The target is a YfbU family protein from Lactobacillales, and the sequence used here may be just one domain of it. The site lies at its N-terminus, along a helix and the loop leading into it.

Target sequence: MQLTRIERQILFNQHKLLGILSKDKEDIKYHEMMQEVYYHGFESEYFEFGVYDNDGALLEEDGKLVYKIINMYDDLYYFWKTTEELKSNIDEHEVMFPGFDLNDSFEHKLYSFAKFLIDDLDRFHDTNDLYKSNKIRELNSHGAGPGVSGYKLMLEKYEEHNKNRIKRGIETSFTLDEMEDIIKYYE

Starting design, a 67-residue minibinder: SPKNRTPAQRARRAFAMRMLPEWTAIFRVLAELSRKLEDPDKRREALEIVADLKEALEELQRQIDAS

Modelled complex:
């Protein structure tokens, strides 16, 4: 369900006010999180945290794209760190989520949602650990890395190779050739 | 007067008409609690938000009336 700008404004203001009126730390944090949801129009989060509809908000399909990208990098990093052949042949930065370019208006929306998922919601085990340990210093790519078009090509290869990996066994790693085929769009 | 609305416009209008009374009822409670805040700095901040929220609800009512 979508929310109009004025409906998002109402919900944003209600949560801002509830945050001021709340005494409990967990309630204050909840209201601050909901302010972000309605301020940015994160449609995919409305059912978990409230109501929908927008003009100019992040579309549900774009929110799903962010989930897919970061989840892919979480998988790539996990298999890289647990597989000696991959670790020996692939640089760590090639399997670390590089973020989004804040100089692009569309990628700025994706950045804001990625930051919300990682920083506010503590999602994505390995990427979150890298972010909190300052190995991923910021989620702003500054134009480095694959970009949105590159990420979509990576996802296409990742989904193909992940399907084949699982056929070999759910715990089986990617081969070096498979991993290289996925990450070749980094530049 | 009668309106020629698409199904999407009818759904949007129906949602707004359902939610406006509920959001207004919440607003009234929050406005009263805000006026009762003892900390003058928090009370001033809260009342500014109350004014913004009232204006947003009035705008939603106007949009419903025009739809």
């Amino acid at each position: 369900m979508q929310l109009t700008r004025i409906e998002r404004q109402i919900l944003f203001n209600q949560h801002k006010l509830l945050g001021i009126l709340s005494k409990d730390k967990e309630d204050i944090k909840y209201h601050e999180m909901m302010q972000e949801v309605y301020y940015h129009g994160f449609e995919s989060e409305y059912f978990e945290f409230g109501v929908y509809d927008n003009d100019g908000a992040l579309l549900e399909e774009d929110g799903k794209l962010v989930y897919k990208i970061i989840n892919m990098y979480d998988d790539l990093y996990y298999f890289w760190k647990t597989t000696e052949e991959l670790k020996s042949n692939i640089d760590e930065h090639e399997v670390m989520f590089p973020g989004f370019d804040l100089n692009d208006s569309f990628e700025h929306k994706l950045y804001s949602f990625a930051k919300f998922l990682i920083d506010d919601l503590d999602r994505f085990h390995d990427t979150n650990d890298l972010y909190k340990s300052n190995k991923i210093r910021e989620l702003n790519s500054h134009g480095a890395g694959p970009g949105v078009s590159g990420y979509k090509l990576m996802l296409e290869k990742y989904e193909e190779h992940n399907k084949n990996r699982i056929k070999r066994g759910i715990e089986t790693s990617f081969t070096l050739d498979e991993m290289e085929d996925i990450i070749k769009y980094y530049e | 007067s009668p309106k020629n609305r698409t199904p999407a416009q009818r759904a949007r209008r129906a949602f707004a008409m359902r939610m406006l009374p509920e959001w207004t009822a919440i607003f009234r409670v929050l406005a009263e609690l805000s006026r009762k805040l003892e900390d003058p700095d928090k009370r001033r901040e809260a009342l500014e938000i109350v004014a913004d929220l009232k204006e947003a609800l009035e705008e939603l009512q106007r949009q419903i009336d025009a739809s």

The binder meets the site with two helices. Its first helix brings Arg12, Phe15, Trp23 and Leu30 to a stretch of target running from Met1 to Leu18. Its second runs back the other way, with Ile49, Leu53, Leu57 and Leu60 following the target helix from Leu17 to Ile6. All structures here are computed, and each change in binding is a model's prediction of interface quality rather than a measurement. Each step makes substitutions in the binder and is compared with the working design, the best so far.

We begin with arginine 12 to tryptophan and alanine 56 to glycine, and predicted affinity falls sharply. In the first helix, Arg12 forms salt bridges with the target's Glu7 and Asp53, while Ala56 in the second rests against the target's Ile6. The variant cannot be placed on the target with confidence. Tryptophan has no charge to offer, and glycine tends to destabilize helices, so either could be responsible. Neither is kept.

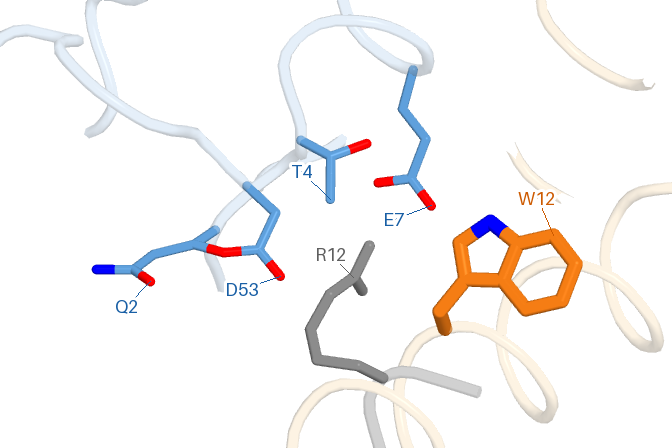
Arginine 12 to tryptophan, overlaid on the earlier pose near target Glu7 and Asp53, with the old side chain gray, the new one orange and target residues blue. Only one of the repeated predictions is pictured each time, with dashes for its possible hydrogen bonds; the description keeps to bonds found in a majority of the models.

Tryptophan 23 to asparagine, together with valine 50 to phenylalanine, also brings a large fall in predicted affinity. Trp23 spreads its ring over the target's Glu7, Ile10 and Leu11, and Val50 touches the target's Leu17. Again no reliable pose emerges. Asparagine probably leaves much of that surface uncovered, while phenylalanine may crowd a space suited to valine. The starting design stays.

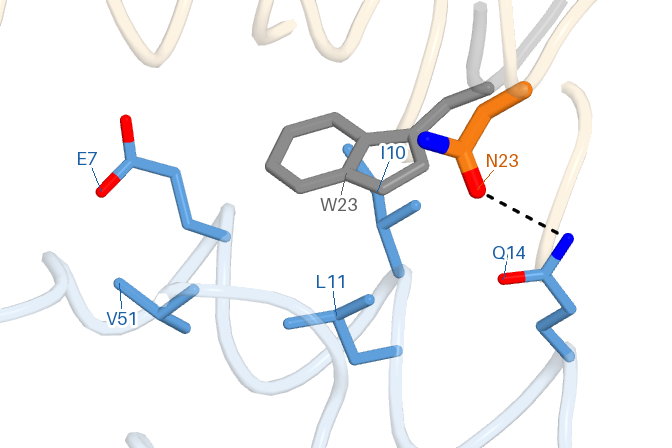
Tryptophan 23 to asparagine, with target Glu7, Ile10, Leu11 and Gln14.

With leucine 33 to glutamine, predicted affinity rises. Both side chains lie against the target's Leu21 from late in the first helix, and the binder's overall pose shifts. Glutamine can make contact through its methylene groups while offering an amide to water, but the contacts alone do not explain the gain. Gln33 enters the working design.

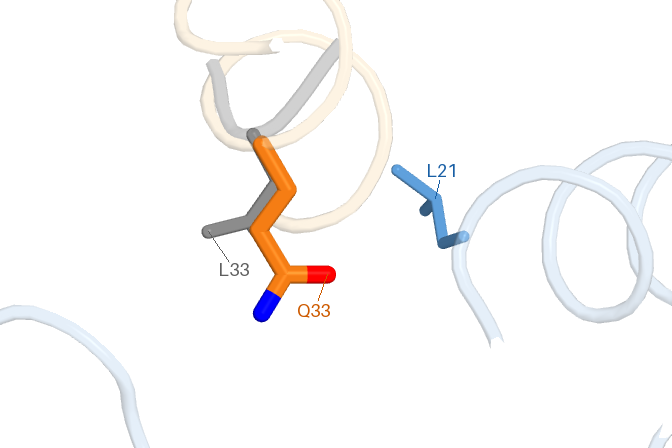
Leucine 33 to glutamine beside target Leu21, with the old binder overlaid on the new pose.

Isoleucine 49 to threonine raises predicted affinity further. This second-helix position keeps its target neighbours, Asn13, Lys16 and Leu17. Elsewhere, the binder's Ala46 gains contact with the target's Ile20, while Ala56 leaves the target's Ile6. Threonine is branched like isoleucine but smaller and more polar, which may suit these partly polar surroundings and let the helix settle differently. Thr49 is carried forward.

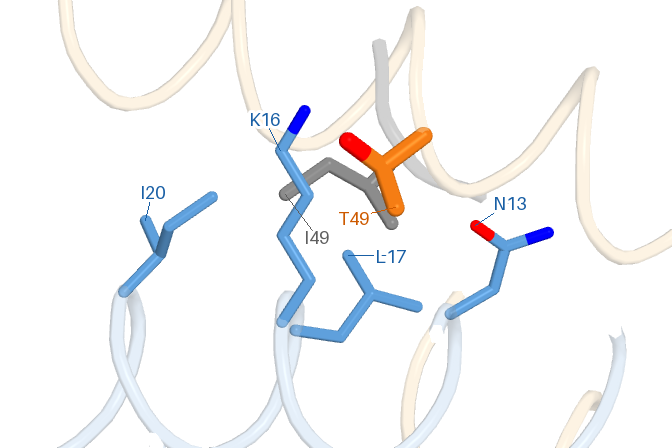
Isoleucine 49 to threonine among target Asn13, Lys16, Leu17 and Ile20.

Next come leucine 53 to valine and leucine 60 to arginine, and predicted affinity falls steeply. Leu53 reaches the target's Ile10, Asn13 and Gln14, but the shorter valine misses Ile10. Leu60 covers the target's Ile6 and Ile10, whereas arginine keeps Ile6 and turns to a salt bridge with Glu7. Both positions thus abandon Ile10, a loss that the new polar contacts apparently cannot offset. The pair is dropped.

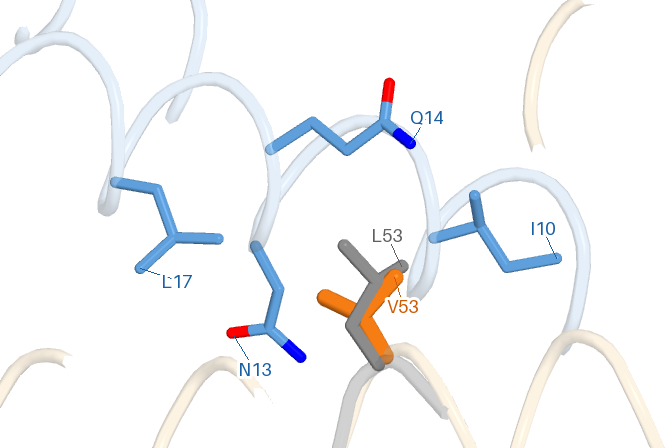
Leucine 53 to valine near target Ile10, Asn13 and Gln14, with the old binder overlaid on the new pose.

Arginine 35 to lysine leaves predicted affinity essentially unchanged. Neither side chain makes lasting contact with the target from this spot in the first helix, and the charge is conserved. The working design retains Arg35.

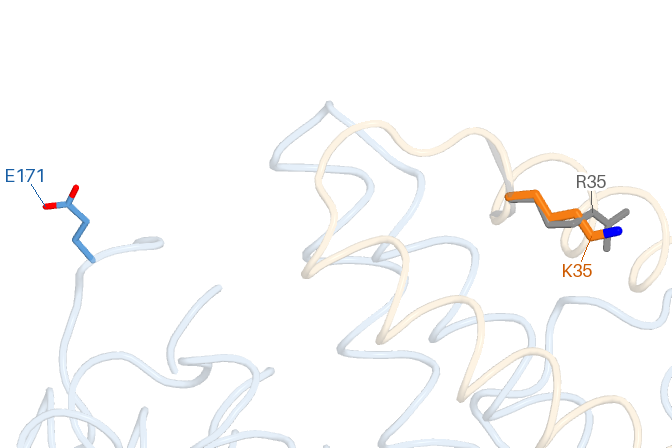
Arginine 35 to lysine, shown with target Glu171.

When isoleucine 26 to lysine is combined with leucine 53 to glutamine, predicted affinity rises. Lys26, in the first helix, lies against the target's Gln14 as isoleucine did. Gln53 gives up leucine's contact with Gln14 but stays against Ile10 and Asn13, and now hydrogen bonds to the Ile10 backbone and to Asn13. Glutamine has both the length to reach and an amide suited to these partners. The binder's Leu30 also trades the target's Gln14 for Leu21, while its Lys42 meets Ile20 and its Glu45 meets Lys16. The new hydrogen bonds are an appealing explanation, though this step cannot separate the two substitutions. Both are kept.

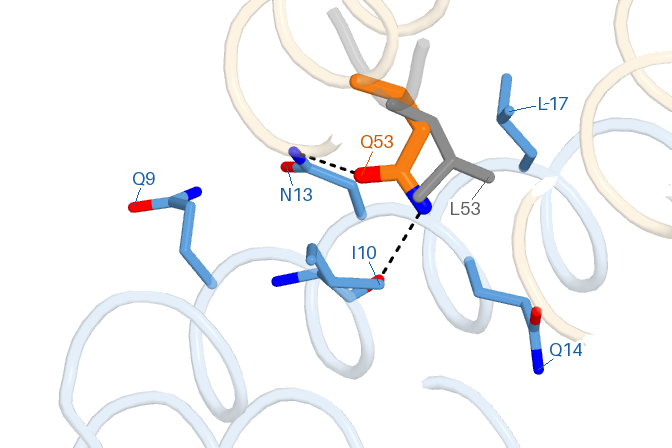
Leucine 53 to glutamine, with target Ile10, Asn13 and Gln14.

Phenylalanine 15 to arginine, paired with glutamine 53 to valine, sends predicted affinity far down. Phe15 nestles among the target's Met1, Leu3, Glu7 and Phe49. Arginine still touches Met1, bonds to the Gln2 backbone and pairs with Glu7, but loses Leu3 and Phe49. The binder's Arg12 meanwhile loses its own bonds to Gln2 and Glu7, so one arginine seems merely to replace another. Val53 touches only the target's Asn13, without hydrogen bonds. Valine here has again missed Ile10 in a variant that fares badly, although never as the sole substitution. Neither change is adopted.

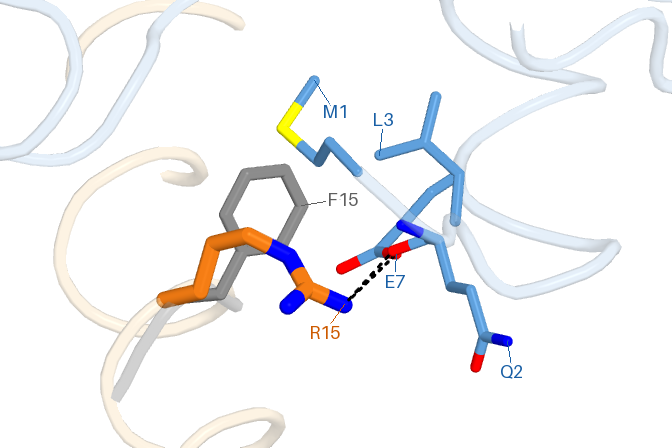
Phenylalanine 15 to arginine near target Met1, Gln2, Leu3 and Glu7, with the old binder overlaid on the new pose.

After arginine 12 to lysine and glutamate 45 to histidine, predicted affinity holds about level. Lys12 only grazes the target's Gln2 and Thr4, giving up arginine's backbone hydrogen bond and its salt bridge to Glu7. In the second helix, His45 keeps glutamate's contact with the target's Ile20 but loses the salt bridge to Lys16. Exposed charge pairs compete with water, which may be why these losses cost so little. The working design stands.

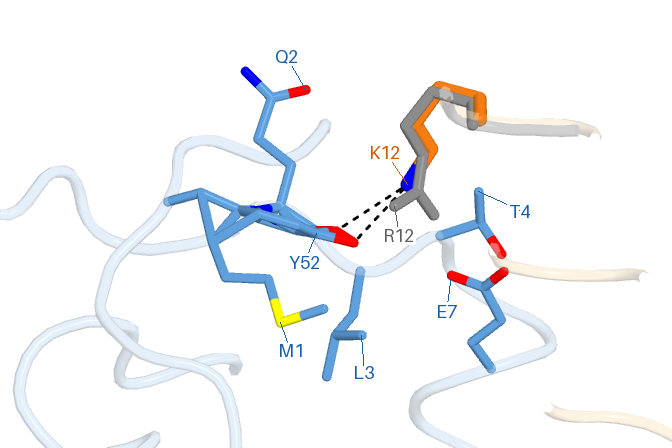
Arginine 12 to lysine, with target Gln2, Thr4 and Glu7.

Glutamate 45 to glutamine, on its own, makes no real difference to predicted affinity. The neutral side chain loses the target's Lys16 and only brushes Ile20. This isolates position 45 and suggests that its salt bridge is dispensable. Glu45 remains.

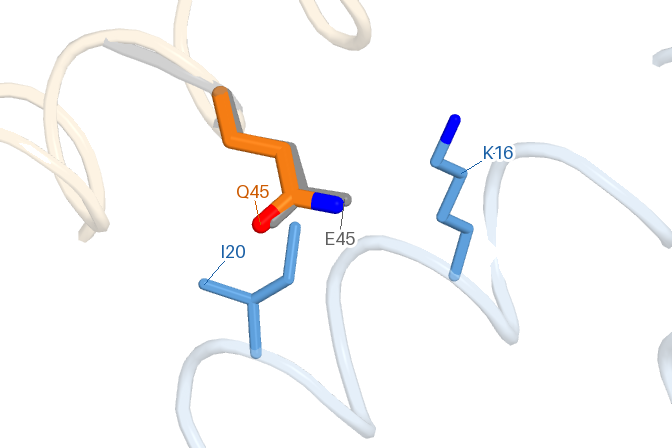
Glutamate 45 to glutamine near target Lys16 and Ile20, with the old binder overlaid on the new pose.

For glutamate 45 to tryptophan, predicted affinity is again much the same. The ring lies across the target's Lys16 and Ile20, with no salt bridge. Since such different side chains perform alike, this is probably a tolerant edge of the interface. Tryptophan is not retained.

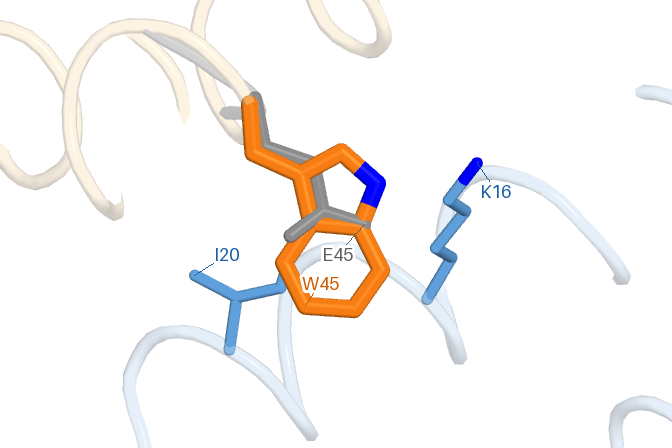
Glutamate 45 to tryptophan near target Lys16 and Ile20, with the old binder overlaid on the new pose.

Leucine 57 to asparagine lowers predicted affinity. Leu57 sits against the target's Ile10, which asparagine scarcely reaches, and the binder's Lys26 also loses the target's Gln14. A short polar side chain is probably poor cover for an isoleucine, and small contact gains by the binder's Trp23 and Leu60 do not compensate. Leu57 stays.

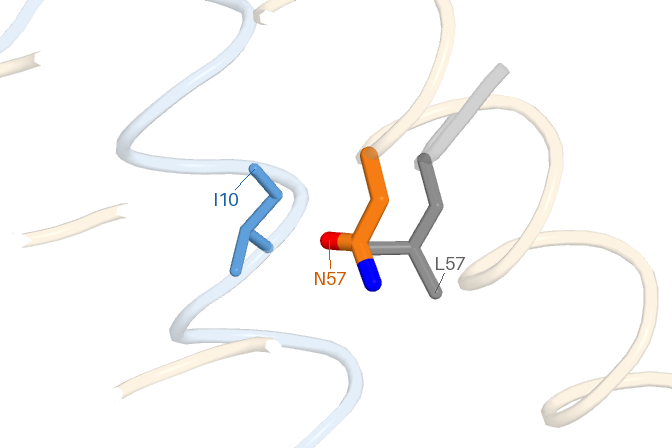
Leucine 57 to asparagine beside target Ile10.

With aspartate 52 to serine, predicted affinity hardly moves. Aspartate only skims the target's Asn13 from the second helix, whereas serine hydrogen bonds to it, and the binder's Ala56 regains the target's Ile6. An extra hydrogen bond need not help, perhaps because it replaces one with water. The working design keeps Asp52.

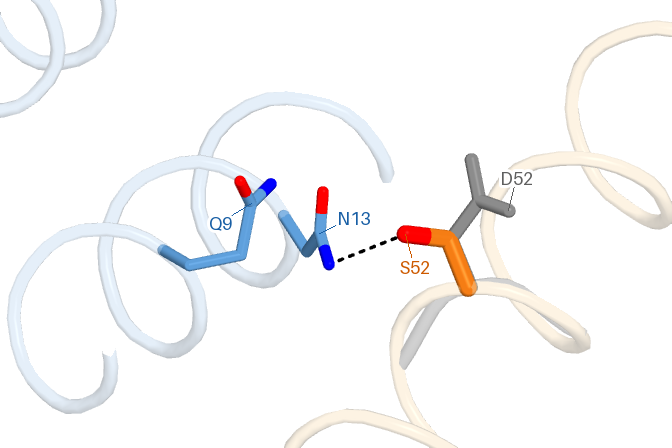
Aspartate 52 to serine, with target Gln9 and Asn13.

Alanine 16 to valine and leucine 60 to aspartate together make predicted affinity fall. Val16, in the first helix, presses against the target's Glu7 where alanine had only a glancing contact, and the binder's Phe15 loses that residue. Asp60 still touches the target's Ile6 and Ile10, but puts a negative charge beside these hydrophobic residues and close to the acidic Glu7. Repulsion is a plausible cause, though valine may contribute. Both are discarded.

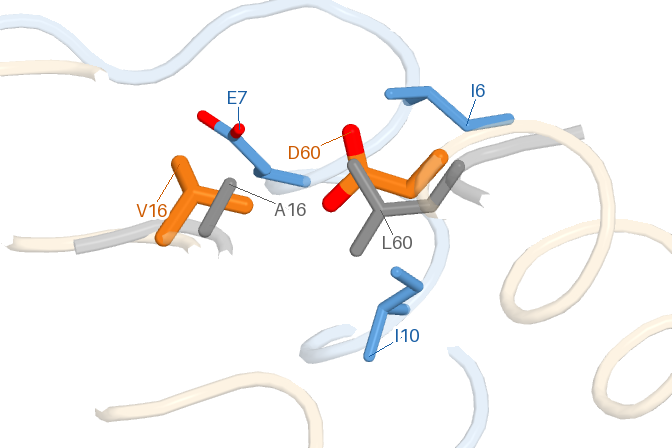
Leucine 60 to aspartate and alanine 16 to valine, with target Ile6, Glu7 and Ile10.

Leucine 37 to alanine with leucine 57 to isoleucine gives about the same predicted affinity. In the loop between the binder's helices, alanine all but loses leucine's contact with the target's Leu21, and the binder's Leu30 and Gln33 lose it too. Ile57 preserves the contact with the target's Ile10. Set beside the asparagine result, this suggests that position 57 needs hydrophobic bulk more than one exact shape, while covering Leu21 may matter little. Neither substitution is carried forward.

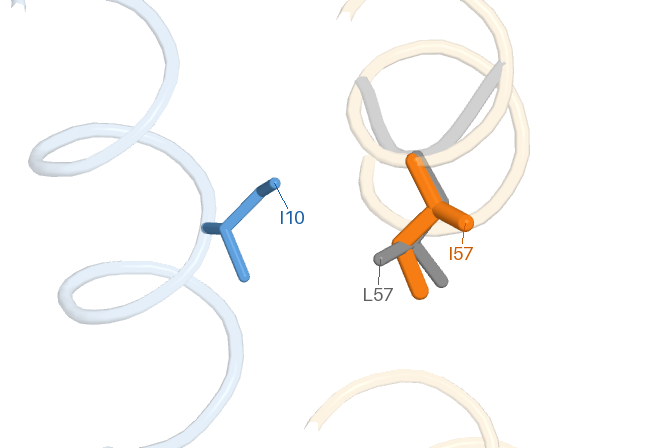
Leucine 57 to isoleucine beside target Ile10.

The best design overall therefore differs from the start by Lys26, Gln33, Thr49 and Gln53. Its predicted affinity is far higher, and its interface is modelled with confidence.

Final design: SPKNRTPAQRARRAFAMRMLPEWTAKFRVLAEQSRKLEDPDKRREALETVADQKEALEELQRQIDAS

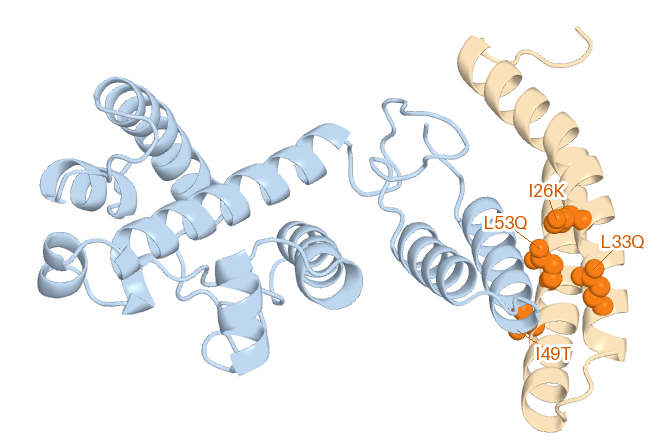
The final complex, with the target pale blue, the binder pale orange and side chains that differ from the start as orange spheres.

The predictions favor a binder that keeps the target's Ile10 and its neighbours well covered. The clearest requirement is a bulky aliphatic side chain at binder position 57. Leu60 over the target's Ile6 and Ile10, Trp23 over Ile10 and Leu11, and Phe15 against Leu3 and Phe49 also appear to carry the interface, although each was replaced only alongside another substitution.

Farther along the target helix, the predictions favor polar side chains that still make close contact: threonine at binder position 49, glutamine at 33, and, as a pair, lysine at 26 with a glutamine at 53 that reaches Ile10 and bonds to Asn13. Binder positions 35, 45 and 52 tolerate the changes tried, and lysine appears acceptable at 12. The things to avoid are shortening side chains that reach the target's Ile10, trading hydrophobic cover for salt bridges, and placing a negative charge beside the target's Glu7.